The starting design is a helical minibinder of 63 residues, set against the helices and loops of a UBC-like protein from Aureobasidium. Nothing here is measured: structures and binding effects alike are computational predictions.

Target sequence: MHLRRIAQERANLQNDPLPTCSARLINDEDPYHWAATISGPPASPYANQNFELRVLLPDNYPHNAPKIFLTTPIFHPNVSSTGEVKMGDLEPDQWCPALTIRTLLISVQALLSDANLADGCIVNEEAASLYLRDIEEFKRKVRE

Starting binder sequence: MKFSGSEEEREQAAKEFFEMHKKGGGAYELFERLKEAMSDEELEDMFEKAAKYVEEDQLRRYR

Predicted structure:
């Protein structure tokens, strides 16, 4: 099941590519490590940029959620200092095996447009504070 | 819900996964039940259907 699911997702991304996201295996011999690119949403401070990601699939994918890291530096409330993306869909109590690399990339783009400031989702306190209290300084920091 | 792996039942299960996702809940218990009732091939087909529902919902929101 696990390798067949991953092969299906790879084929689907190749045959029906997203206009603003892409993903590929880093090494064809290792189906659990992916590189991806997303475009910053146009109506966000991240517009006109592309962001590189790593998607790490667990051995029992899709039973457990993948981990997602932005390898392009970013200033965002839900992205840690190591680049790890924190969002509810990736939490064990919210993960659904119907979610795919494709839908997760779309979700990361949505997160860039609309940060999640709920307790437990904030992993960059400075970014969250500026987002709430001083949006112009937040935007200036994003552009640095 | 009981599943026998028929096409109609796989479609119904796919809709149930989608609805659970929309509510923000995990699907662990449903997945465990379906593993007892479906082959790996049937499970993969069901998840592909569910993923299409998820993507369609996302794209509708971003249009």

The binder's F17, H21, F31 and F47 gather around the target loop bearing C96, P97 and L99, while its Y28 and F31 meet target H63. The binder's third helix runs from target M1 to I106 and A110, forming salt bridges from E44 to target R4 and from E55 to target R102. Each design is compared with the incumbent, the best so far.

D to Q at position 40 produces looser predicted binding than the start. In the third helix, D40 rests against target M1. The mutant cannot be placed reliably, so contacts do not explain the loss.

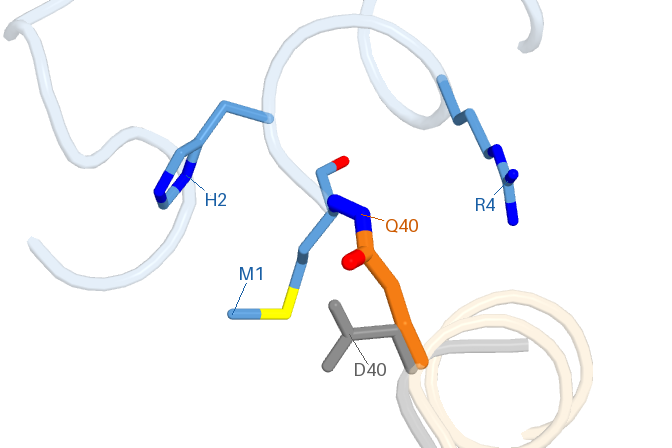
D to Q at position 40 beside target M1, H2 and R4, with the old side chain gray, the new one orange and target residues blue. In every panel, a dashed line is a polar contact in that particular model; the text goes by what most predictions agree on, which may be fewer bonds.

The design with A to I at position 51 gains predicted affinity and becomes the incumbent. Alanine in this third-helix site only grazes target A98, T100 and T103, whereas isoleucine packs against A98 and T100. Filling that space probably outweighs the packing lost by binder F17 on target C96 and by binder V54 on target L99 and T103.

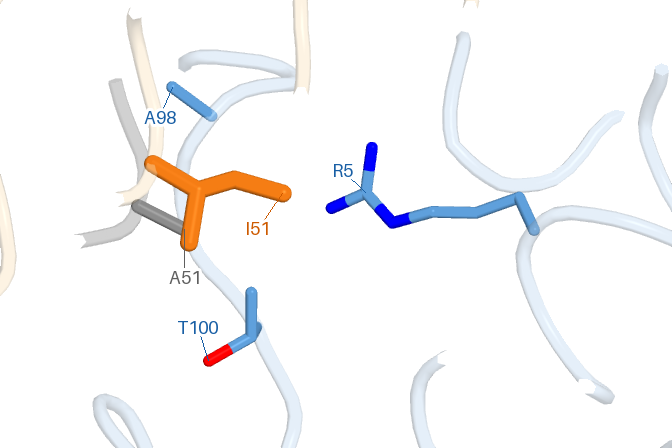
A to I at position 51, with target R5, A98 and T100.

The expected effect of K to E at position 35 is beneficial, and the mutation is kept. Lysine, on the second helix, scarcely reaches target H63. Glutamate packs against it and takes over a hydrogen bond from binder E32, while binder F31 gains target P62. The closer fit to this loop may account for the gain.

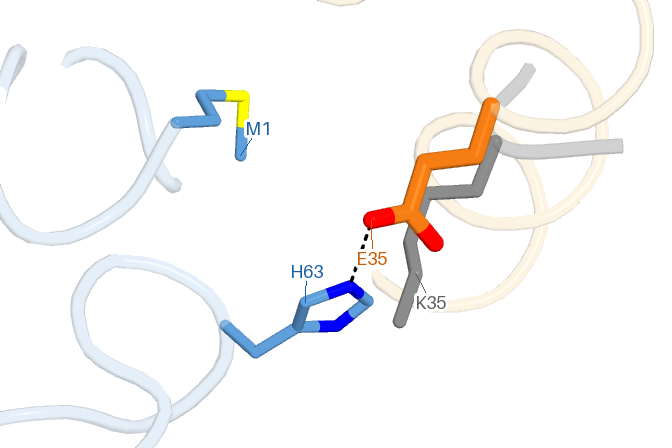
K to E at position 35, with target M1 and H63.

With F to P at position 47, the modelled interaction loses much of its strength. F47 lies against target P97, and the mutant has no dependable pose. Proline removes the aromatic surface and a backbone hydrogen-bond donor, probably disturbing the third helix.

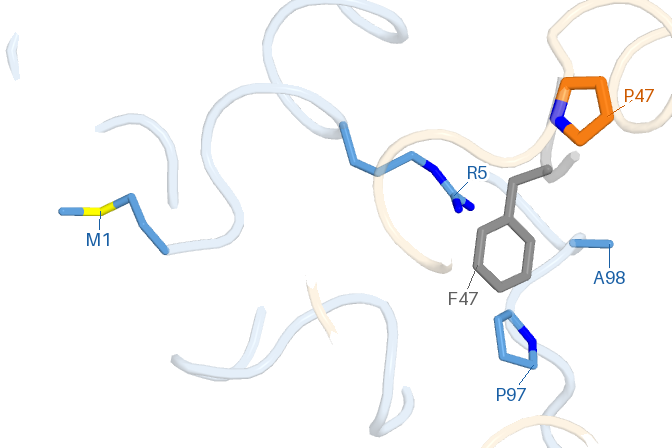
F to P at position 47, with target M1, R5, P97 and A98.

The predicted outcome of F to Y at position 17 is a large loss of binding. F17, on the first helix, also covers target P97. The mutant's placement is uncertain, but an added hydroxyl may be hard to accommodate in a snug, nonpolar site.

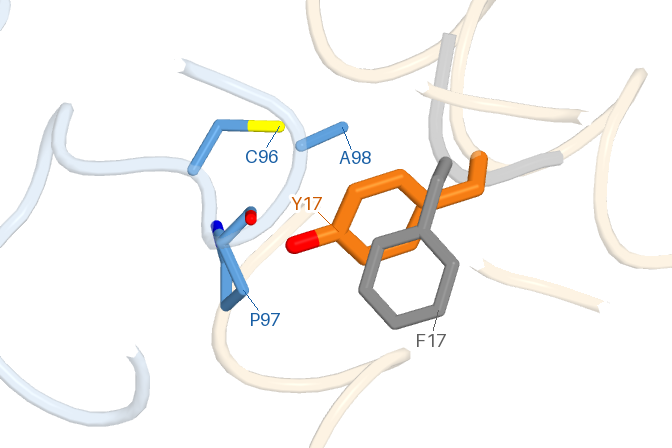
F to Y at position 17, with target C96, P97 and A98.

With I to Y at position 51 and V to K at position 54, computed recognition of the target is far poorer. Binder I51 packs against target A98 and T100, while V54 skims the same region. No reliable pose emerges, and the effects of tyrosine's bulk and lysine's charge cannot be separated.

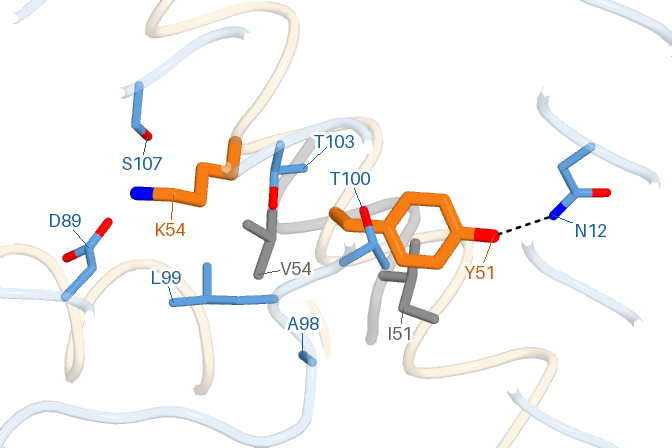
I to Y at position 51 and V to K at position 54, with target residues including A98, L99, T100 and T103.

A to V at position 50 produces much looser predicted binding. This third-helix alanine just brushes target A98. The valine design yields no trustworthy pose, though a lack of room is a plausible cause.

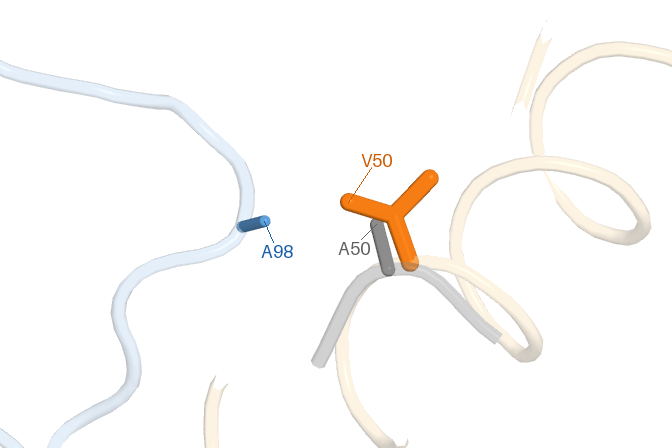
A to V at position 50, with target A98.

The design with F to W at position 17 suffers a large loss of predicted affinity. Phenylalanine sits against target P97, while the tryptophan design cannot be positioned with confidence. Like tyrosine, it suggests a size limit here.

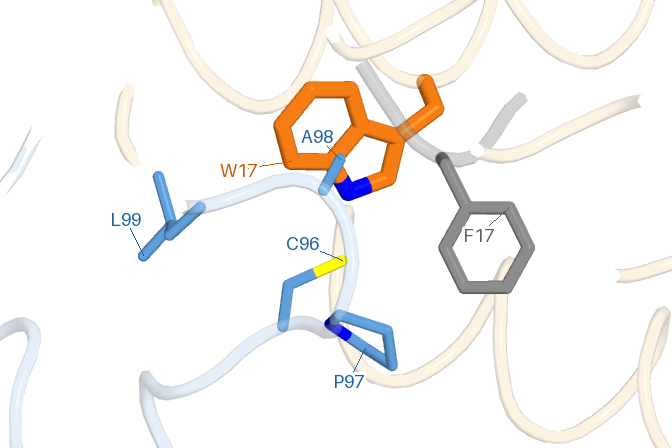
F to W at position 17, with target C96 through L99.

The expected effect of A to W at position 27 is detrimental. In the second helix, A27 makes a backbone hydrogen bond with target W95. Tryptophan still bonds to that backbone and adds packing on target W95, C96 and P97, but binder G26 loses its bond to target D93 and binder Y28 leaves target H63. The large ring seems to gain its contacts at its neighbours' expense.

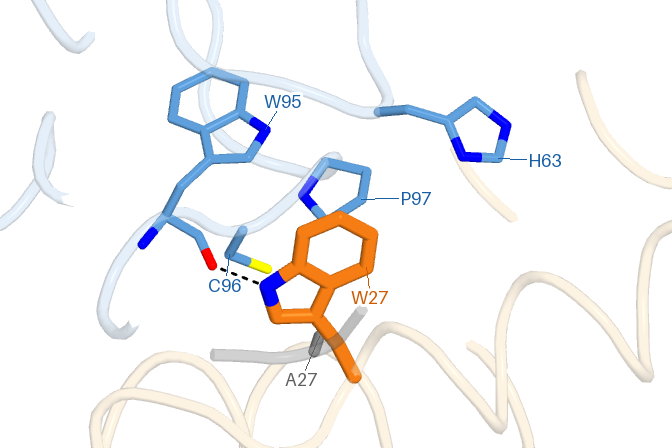
A to W at position 27, with target H63, W95, C96 and P97.

With E to N at position 55, the modelled interaction loses strength against the incumbent. E55, on the third helix, packs against target R102 and forms a salt bridge with it. The shorter, neutral asparagine instead hydrogen-bonds to target T103, apparently a poor exchange.

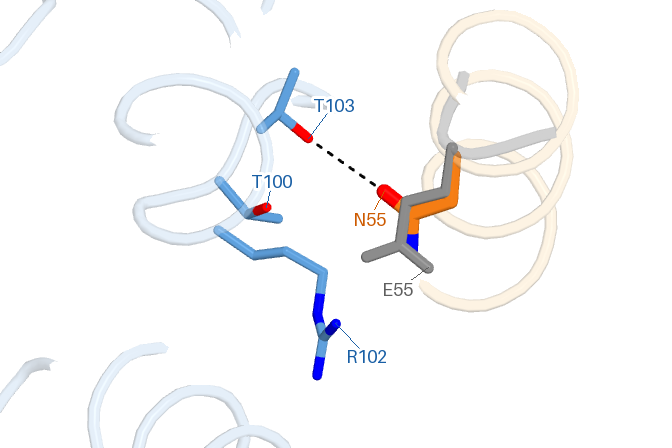
E to N at position 55, with target T100, R102 and T103.

The predicted outcome of F to R at position 31 with E to R at position 35 is a loss. Binder F31 spans target M1, P62, H63 and P97; arginine retains only the P97 packing and bonds to the H63 backbone. Binder R35 gives up glutamate's hold on H63. Elsewhere, new contacts, including a salt bridge from binder E48 to target R4, accompany lost backbone bonds to target D93 and W95. Neither mutation can be blamed alone.

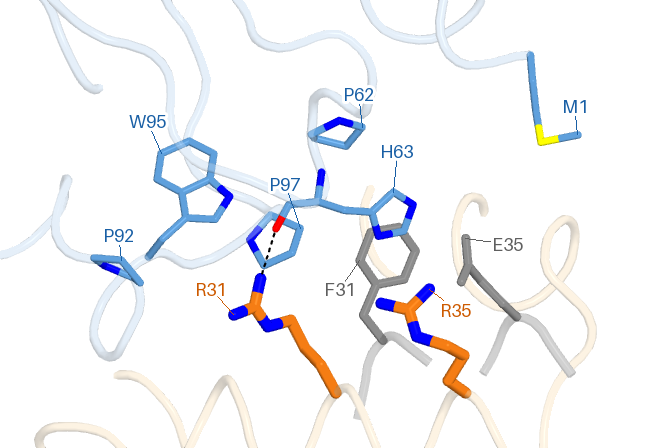
F to R at position 31 and E to R at position 35, with target residues including M1, P62, H63 and P97.

With A to L at position 50, computed recognition is far poorer. Alanine's light touch on target A98 gives way to an uncertain pose. Leucine suits helices better than valine does, so their shared result points toward crowding.

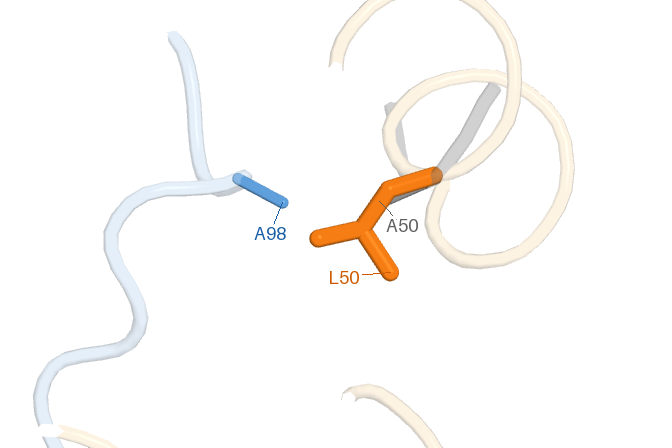
A to L at position 50, with target A98.

Y to K at position 28 produces tighter predicted binding and is carried forward. Tyrosine on the second helix leans on target H63, whereas lysine hydrogen-bonds to target N64. That polar contact may more than offset the backbone bonds lost from binder G26 and A27 to target D93 and W95.

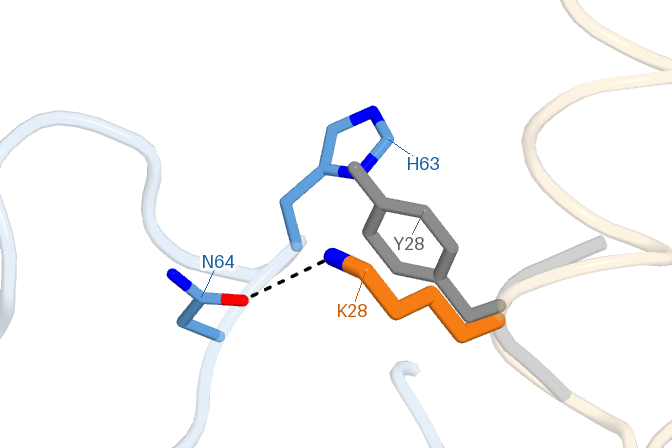
Y to K at position 28, with target H63 and N64.

The design with Y to F at position 62 keeps about the same predicted affinity, and the incumbent stands. Either ring, near the end of the third helix, covers target I106 and A110, suggesting that the hydroxyl adds little.

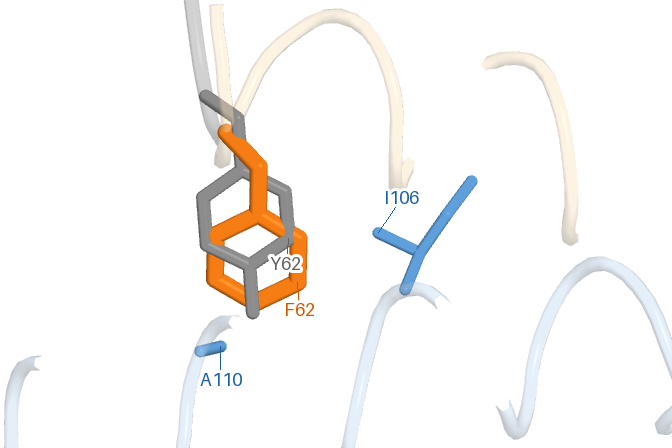
Y to F at position 62, with target I106 and A110.

The expected effect of F to Q at position 31 is strongly detrimental. Glutamine keeps target P97 but loses phenylalanine's packing on M1, P62 and H63, although binder V54 gains target A98. A broad nonpolar face seems necessary to bridge these parts of the target, consistent with the arginine design.

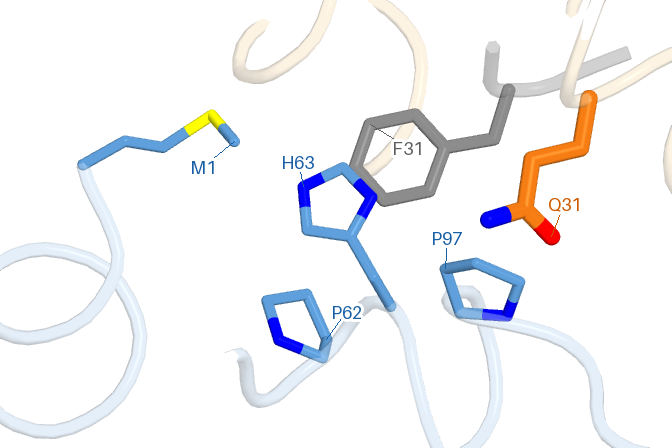
F to Q at position 31, with target M1, P62, H63 and P97.

With E to M at position 35 and F to L at position 47, the modelled interaction gains strength, and both mutations are kept. Methionine gives up the hydrogen bond to target H63, but binder E32 supplies one and binder K28 packs there. Leucine holds target P97 without the M1 contact that F47 makes in the incumbent. Binder F17 gains target A98, while binder F31 loses target P62. The benefit may lie in this resettling and cannot be assigned to either mutation.

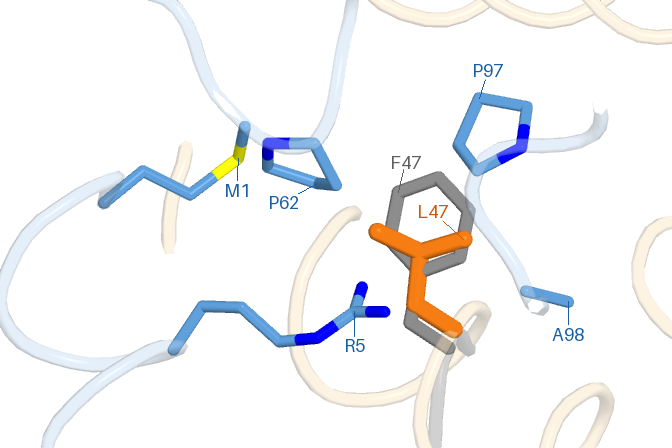
F to L at position 47, with target M1, R5, P62, P97 and A98.

The predicted outcome of F to M at position 17 is an improvement, and it is retained. Phenylalanine now contacts target C96, P97 and A98, while methionine packs only on C96 and P97. Contacts alone do not explain the gain, but a slim, flexible chain may suit a site where larger rings fare badly.

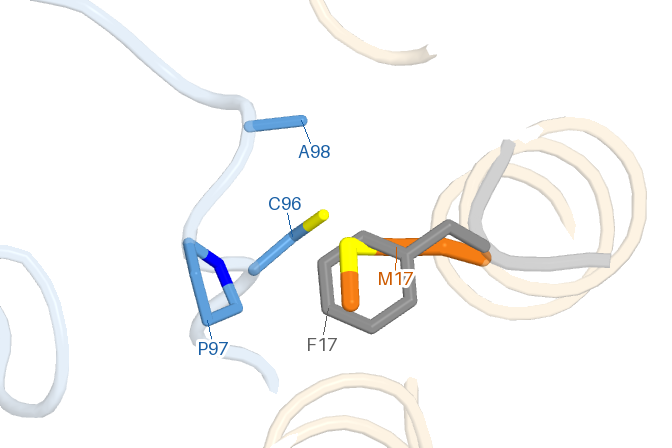
F to M at position 17, with target C96, P97 and A98.

This last design is the best overall, carrying M17, K28, M35, L47 and I51. Its interface is modelled with confidence, and its predicted binding is far better than that of the start.

Final binder sequence: MKFSGSEEEREQAAKEMFEMHKKGGGAKELFERLMEAMSDEELEDMLEKAIKYVEEDQLRRYR

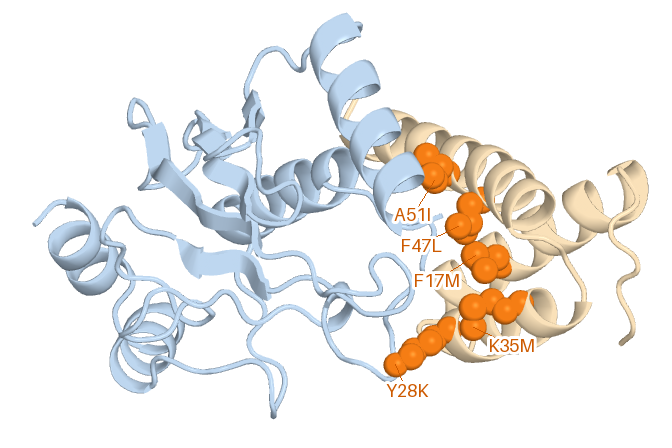
The final complex, with the target pale blue, the binder pale orange and side chains that differ from the start as orange spheres.

Against this target, the predictions favor nonpolar side chains of well-matched size around the loop from C96 to T100: methionine at binder position 17, phenylalanine at 31, leucine or phenylalanine at 47, and isoleucine at 51. Beside target H63 and N64 they favor hydrogen-bonding partners, namely lysine at binder position 28 and a glutamate at 32 or 35. Either tyrosine or phenylalanine at binder position 62 serves target I106 and A110. Glutamate is preferred to asparagine at 55, although its salt bridge is not among the final contacts. Binder H21, E44 and Q58 also hold the interface, but no alternatives are tested.

The predictions disfavor larger rings at binder position 17, tryptophan at 27, polar replacements at 31, glutamine for aspartate at 40, proline at 47, and enlarging the alanine at 50.